# Recognition of an Archease Surface by a Helical Minibinder

A phenylalanine projects from a helix of Archease from an Actinomycetes bacterium, with acidic residues beside it and a strand and tyrosine-bearing loop nearby. A 73-residue minibinder lays two helices across this site. All structures, and all judgments of whether binding rises, falls or holds, are computed rather than measured.

Target sequence: MYRWVEHTGELELEITAPTEKAVFEDGFKAMTEVLVCDSTAPLERREVTLTAADRPALLADWLAELAFLAESDGLAPVNLESLELEGTTLRAAFEGRICEPAQLVKGVTYHRLALEPAEGGFRATVVLDV

Starting binder: NNPSGLTPKERAKIEKRIRVAQRKIGFKQDDIADLEANAGQFSPAEFARIYTFIVGMIQSYERVIAADQAKLQ

Structure prediction before any mutation:
């Protein structure tokens, strides 16, 4: 479960999920709602491996990578095929559309970045600069 | 003959990715400058954690640039 909170010049993503893996999966889904493209554009499969200092940084790096690929390669995320977490390494495979989205994300900020245990699972906050 | 083995379209794609990564580094360098200008608002531990996050992102983009520049050689 996730929701967007809009601030001037920023989008805040708030996620609550039963596992850390589900937090990262919801992060992908949330990004597909921002990086929207023509549904007829061709699909391309992409695999990524990311390593970070800790799990909150890894989550930020995950979302920043999706935003980067959309701008740098014109690859807008659509379907997540797999996602695995091992320590602070993420491995994922997904499909994206070859299409530059009308709205891009400039980056992920350090502001209020969090990934914490919560009752019944985990809660996360990631702020996007748009 | 094409010494790199790249088509013009492939070369242009790599060059664009380098430019986008360079621009992201610029944004993150601005974030460091802002963090340093406001250092008094953070404990040493908070400052170090945020600084490490920003530098880690810069290093990631630097690796993209280095790998892509090697492809253009």
């Amino acid at each position: 479960m996730y929701r967007w909170v809009e601030h001037t010049g920023e989008l805040e993503l708030e996620i609550t999920a039963p596992t850390e893996k589900a937090v990262f999966e919801d992060g992908f889904k949330a990004m597909t709602e921002v990086l929207v493209c023509d549904s007829t554009a061709p699909l391309e499969r992409r695999e990524v491996t990311l390593t970070a200092a800790d799990r909150p940084a890894l989550l930020a790096d995950w979302l920043a990578e999706l935003a980067f690929l959309a701008e740098s390669d014109g690859l807008a995320p659509v379907n997540l095929e797999s996602l695995e977490l091992e320590g602070t390494t993420l491995r994922a495979a997904f499909e994206g559309r070859i299409c530059e989205p009308a709205q891009l994300v400039k980056g992920v900020t350090y502001h209020r970045l969090a990934l914490e245990p919560a009752e019944g699972g985990f809660r996360a906050t990631v702020v996007l600069d748009v | 003959n094409n010494p790199s083995g790249l088509t013009p379209k492939e070369r242009a794609k790599i060059e664009k990715r380098i430019r986008v990564a360079q621009r992201k580094i610029g944004f993150k360098q601005d974030d460091i400058a802002d963090l340093e200008a406001n250092a008094g608002q953070f404990s040493p531990a908070e400052f170090a954690r945020i600084y490490t996050f920003i530098v880690g992102m810069i290093q990631s983009y630097e690796r993209v640039i280095a790998a892509d520049q090697a492809k253009l050689q």

Each round makes two substitutions in the running best binder. Residues belong to the binder unless marked as the target's.

## The strand backbone

Round 1 combines Lys24→Arg and Met57→Leu. Lys24 lies against target Phe68, pairs with target Glu71 and hydrogen-bonds to the backbone of target Lys106; Met57 grazes target Asp61, Ala64 and Val108. What the pair does, in essence, is boost predicted binding, and both substitutions are carried forward.

Arg24 keeps the lysine's contacts, packs against target Lys106 and adds a hydrogen bond to the backbone of target Val105. Its branched guanidinium plausibly serves more acceptors at once, although Leu57, with unchanged contacts, may also contribute.

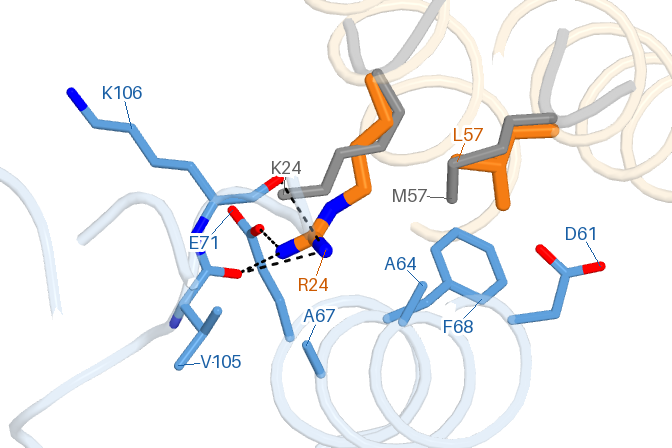
Lys24→Arg and Met57→Leu near target Asp61, Phe68, Glu71, Val105 and Lys106, with old side chains gray, new ones orange and target residues blue. These views use one predicted model apiece and draw its polar contacts as dashes; the description keeps to bonds found in a majority of the models.

## Target Phe68 and its acidic rim

Round 2 makes Lys16→Glu and Arg49→Asp. Lys16 forms a salt bridge with target Glu100 and bonds to the backbone of target Glu71, while Arg49 brushes target Asp54. Swapping in these acids is expected to leave a much weaker binder. Glu16 only skims target Ser72, and Asp49 target Tyr110. Reversing charges beside target carboxylates probably costs more than a new Arg24 bond to the backbone of target Ala67 repays.

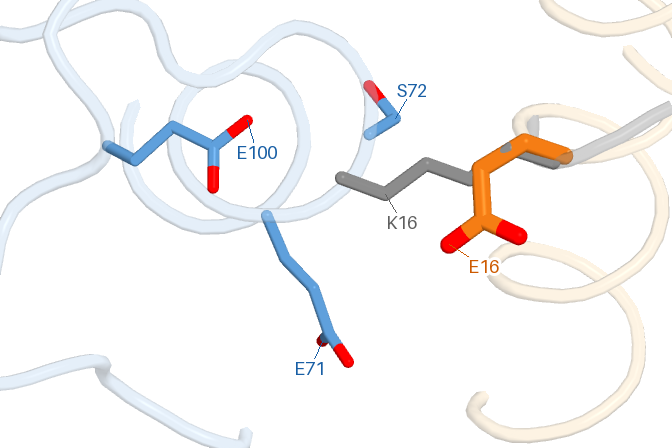
Lys16→Glu beside target Glu71, Ser72 and Glu100.

Round 3 tries Val20→Lys and Arg24→Asn. Val20 rests on target Phe68, Glu71 and Ser72, and Arg24 links that helix to the target strand. Once evaluated, the variant is a far looser binder than the running best in the prediction. No reliable bound arrangement emerges. Asparagine may be too short to span the gap, and lysine too long and polar for valine's place.

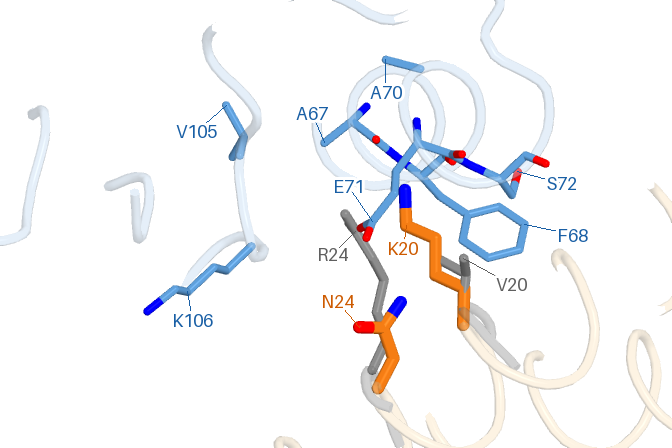
Val20→Lys and Arg24→Asn, overlaid on the earlier pose, near target Phe68, Glu71, Ser72 and Lys106.

Round 4 brings Lys16→Arg, at the bridge to target Glu100, and Ala21→Pro, where alanine touches target Phe68. The computed verdict is sharply reduced binding. The binder cannot be placed with confidence. Arginine preserves the charge, so the likelier cause is proline, which interrupts a helix's hydrogen bonding.

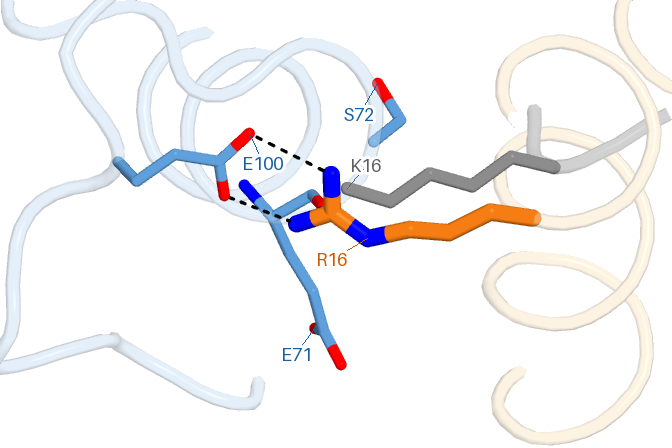
Lys16→Arg with target Glu71, Ser72 and Glu100.

Round 5 pairs Arg23→His with Leu35→Trp. Arg23 forms a salt bridge with target Glu71, and Leu35 just reaches target Tyr110. What these substitutions produce is much weaker modelled binding. His23 holds no lasting contact, and Trp35 engages the tyrosine no better than leucine. A short, mostly neutral histidine is probably a poor partner for the glutamate.

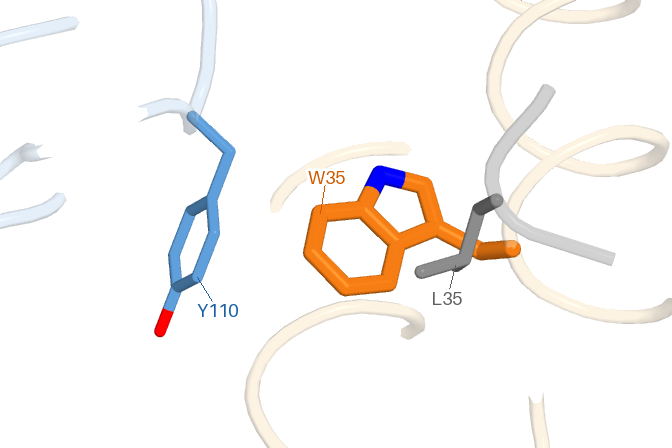
Leu35→Trp beside target Tyr110.

## The second helix

Round 6 tests Arg24→Lys and Tyr61→Met. Both outgoing residues touch target Phe68, and Arg24 also holds target Glu71, Val105 and Lys106. Versus the running best, this variant is predicted to be much the weaker binder. Lys24 retains the polar contacts but leaves the target's ring, which Met61 still touches. Poorer packing around that ring may be responsible.

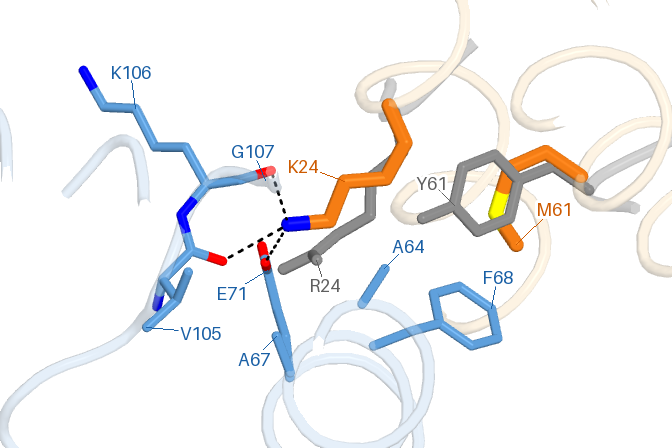
Arg24→Lys and Tyr61→Met around target Phe68, Glu71 and Lys106.

Round 7 revisits those neighbors of target Phe68 with Arg24→Lys and Tyr61→Leu. What this does is greatly reduce predicted binding. Here Lys24 keeps the ring contact, while Leu61 has no steady partner. Both rounds suggest that tyrosine's reach and flat face matter, though neither separates its loss from that of arginine.

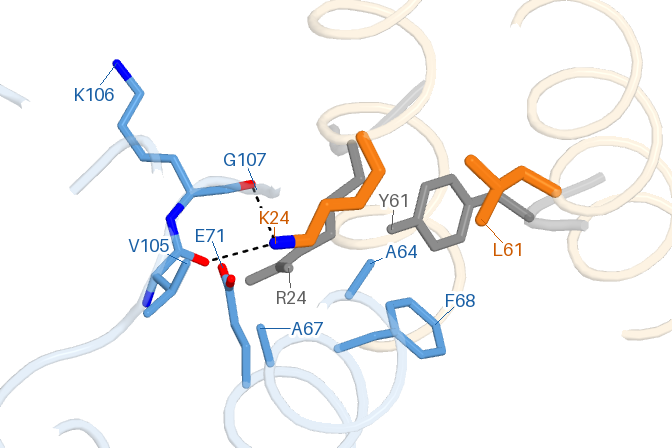
Arg24→Lys and Tyr61→Leu around target Phe68, Glu71 and Lys106.

Round 8 introduces Phe53→Met and Leu57→Met. Phe53 covers target Ala57, Ala60, Tyr110 and Leu113; Leu57 lightly touches target Asp61, Ala64 and Val108. Swapping in the methionines is expected to leave a roughly equal binder, and the running best stands.

Met53 preserves most of the packing, suggesting that a ring is dispensable here. Elsewhere, gains and losses may cancel: Ile50 meets target His111, but Val64 leaves target Phe68 and Asp31 nears the like-charged target Asp129.

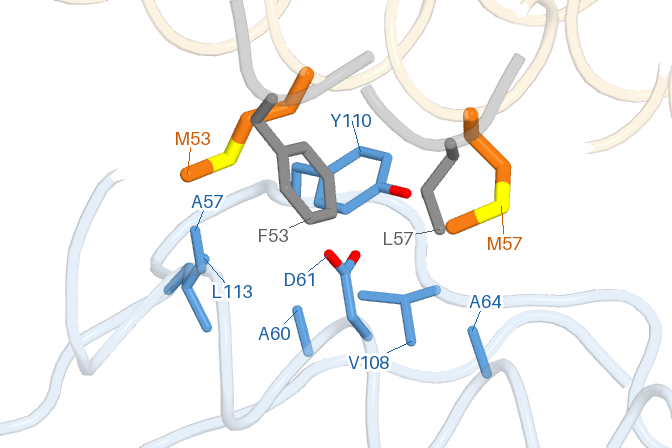
Phe53→Met and Leu57→Met facing target Ala57, Asp61, Tyr110 and Leu113.

## Packing against the target's aromatic rings

Round 9 makes Val20→His, against target Phe68, Glu71 and Ser72, and Leu57→Val, at the light contact near target Ala64. The resulting design is computed to bind far more loosely than the running best. It finds no convincing position, perhaps because histidine crowds the target helix or because β-branched valine destabilizes the binder's second helix.

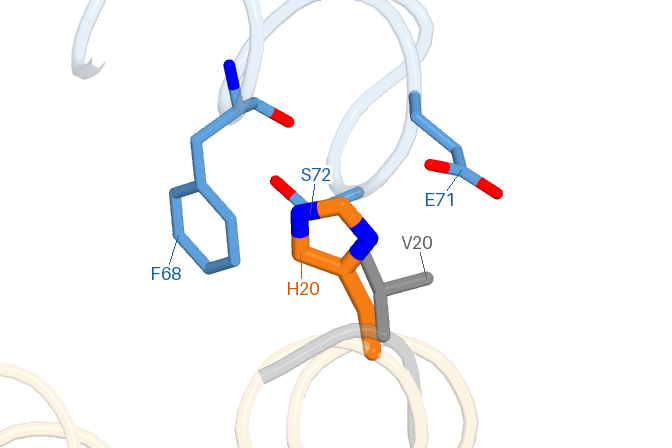
Val20→His, overlaid on the earlier pose, against target Phe68, Glu71 and Ser72.

Round 10 combines Val20→Phe and Arg24→Glu, replacing residues that both contact target Phe68 and Glu71. The predicted verdict is greatly reduced binding. The complex is too uncertain to assign contacts. Glutamate would presumably repel target Glu71 and cannot donate arginine's hydrogen bonds, while phenylalanine may be too bulky.

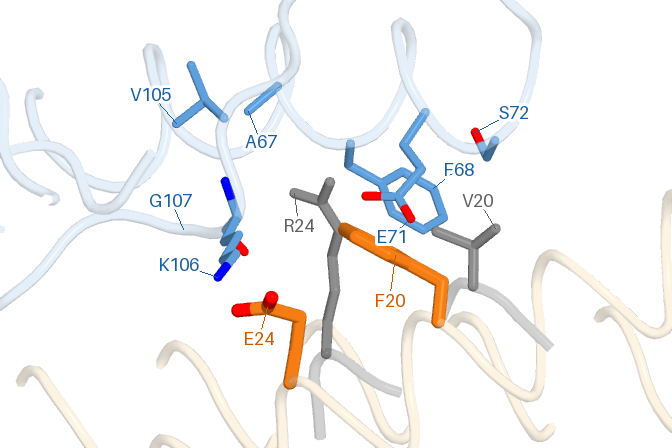
Arg24→Glu and Val20→Phe near target Phe68, Glu71, Val105 and Lys106.

Round 11 tries Leu35→Phe and Ile54→Val. Leu35 grazes target Tyr110, whereas Ile54 sits against it. What the exchange produces in the model is much weaker binding. Phe35 now packs against the tyrosine, but Val54 loses steady contact, suggesting that the new ring cannot replace isoleucine's support.

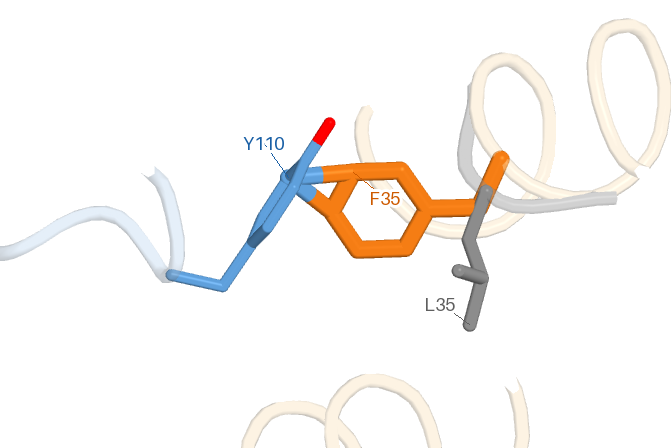
Leu35→Phe beside target Tyr110.

Round 12 joins Val20→Tyr, on target Phe68, with Phe53→Met, on the patch around target Tyr110. Versus the running best, the variant is expected to be far the weaker binder. No dependable complex is found. Because Met53 is tolerated in round 8, suspicion falls on Tyr20, another large replacement for valine.

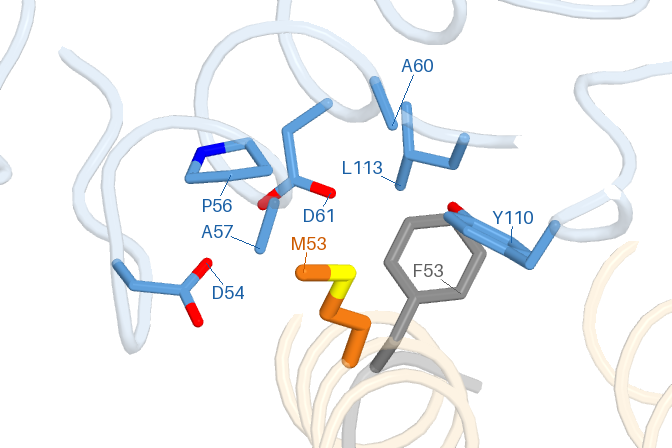
Phe53→Met among target Ala57, Ala60, Tyr110 and Leu113.

## The target's Tyr110 loop and the charged flank

Round 13 makes Asp31→Glu and Phe53→Ala. Asp31 only brushes target Tyr110, while Phe53 spans target Ala57, Ala60, Tyr110 and Leu113. What the pair does is strengthen predicted binding, and both substitutions enter the running best.

Glu31 lies along target Thr109 and Tyr110, hydrogen-bonding to the backbone of target Tyr110 and His111 and to that histidine's side chain. Ala53 and Leu57 both pack against target Tyr110 and Ile50 meets target His111, although Val64 leaves target Phe68. Glutamate's extra methylene probably brings the loop within reach, and alanine may let the helices settle closer; their shares cannot be separated.

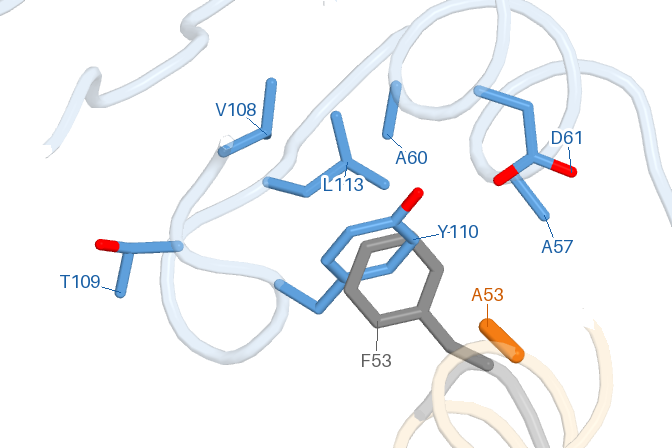
Phe53→Ala among target Ala57, Ala60, Tyr110 and Leu113.

Round 14 tests Arg17→Leu and Ile54→Leu. Arg17 lies across target Phe68 and Ser72 and pairs with target Asp73; Ile54 supports target Tyr110. Swapping in the leucines is predicted to leave a much weaker binder. Its placement becomes uncertain. Leucine cannot form arginine's salt bridge, and its branching may fit the tyrosine less well than isoleucine's.

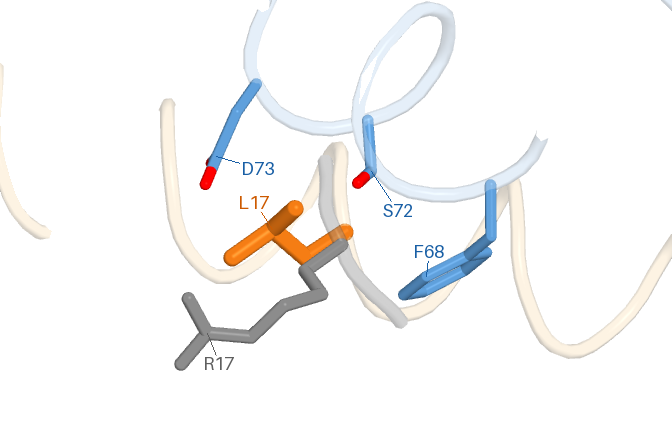
Arg17→Leu beside target Phe68, Ser72 and Asp73.

Round 15 brings Arg23→Met, at the bridge to target Glu71, and Glu31→Lys, at the hydrogen bonds to target Tyr110 and His111. On evaluation, the modelled binder is far looser than the running best. No trustworthy pose results. Both polar attachments are probably lost, since methionine lacks charge and lysine donates hydrogen bonds where glutamate accepts them.

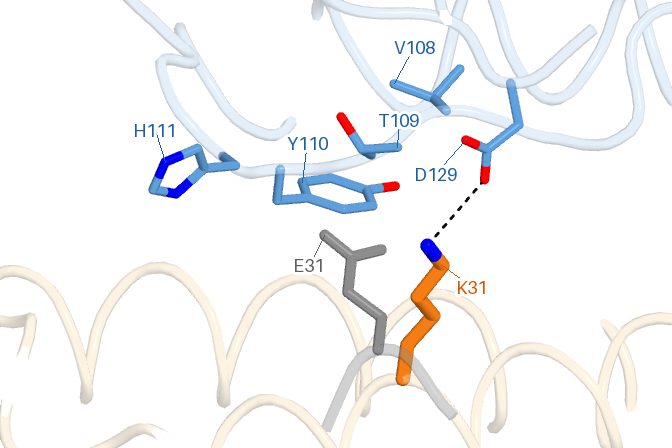
Glu31→Lys near target Thr109, Tyr110, His111 and Asp129.

Round 16 pairs Gln41→Lys with Leu57→Met. Gln41 has no regular target contact, and Leu57 rests on target Tyr110. The computed verdict is much reduced binding. Lys41 remains unengaged, Met57 turns to target Asp61, and Glu31 loses its tyrosine packing and backbone bonds, although Arg24 gains a bond to the backbone of target Ala67. Methionine, tolerated in round 8, may here unsettle the newer loop contacts, but an effect of Lys41 cannot be excluded.

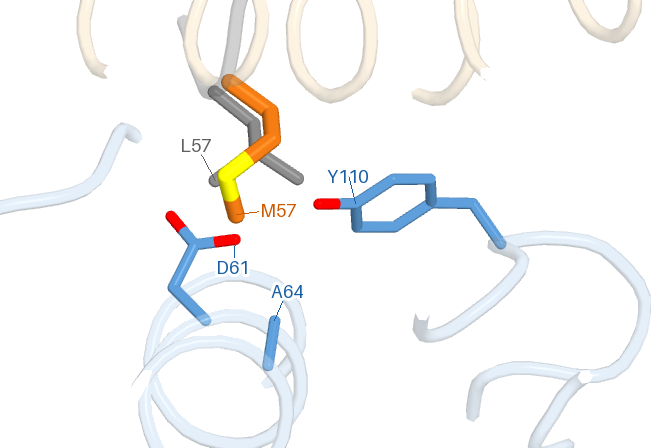
Leu57→Met near target Asp61, Ala64 and Tyr110.

## The interface as a whole

The best design is that of round 13, carrying Lys24→Arg, Asp31→Glu, Phe53→Ala and Met57→Leu. Its interface is modelled with confidence, and it is predicted to bind far better than the starting binder.

Final binder: NNPSGLTPKERAKIEKRIRVAQRRIGFKQDEIADLEANAGQFSPAEFARIYTAIVGLIQSYERVIAADQAKLQ

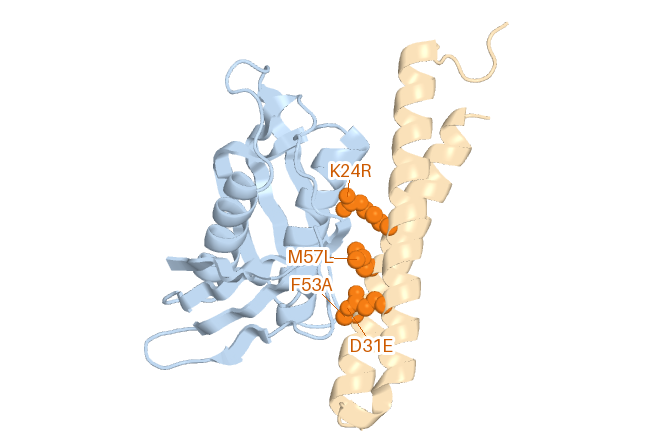
The final complex, with the target pale blue, the binder pale orange and side chains that differ from the start as orange spheres.

Around target Phe68, the predictions favor compact Val20 and Ala21, aromatic Tyr61 and a border of long cations. Lys16 pairs with target Glu100, Arg17 with target Asp73, and Arg23 and Arg24 with target Glu71, with Arg24 also reaching the target backbone. At the target's Tyr110 loop, they favor an acceptor with the reach of Glu31, together with small Ala53 and aliphatic Ile50, Ile54 and Leu57.

Because substitutions come in pairs, each preference is an inference. With that limit, the predictions argue against bulk at binder position 20, proline at 21, loss of positive charge facing the acidic rim, a cation at 31, and reshaping the side chains at 54 and 61.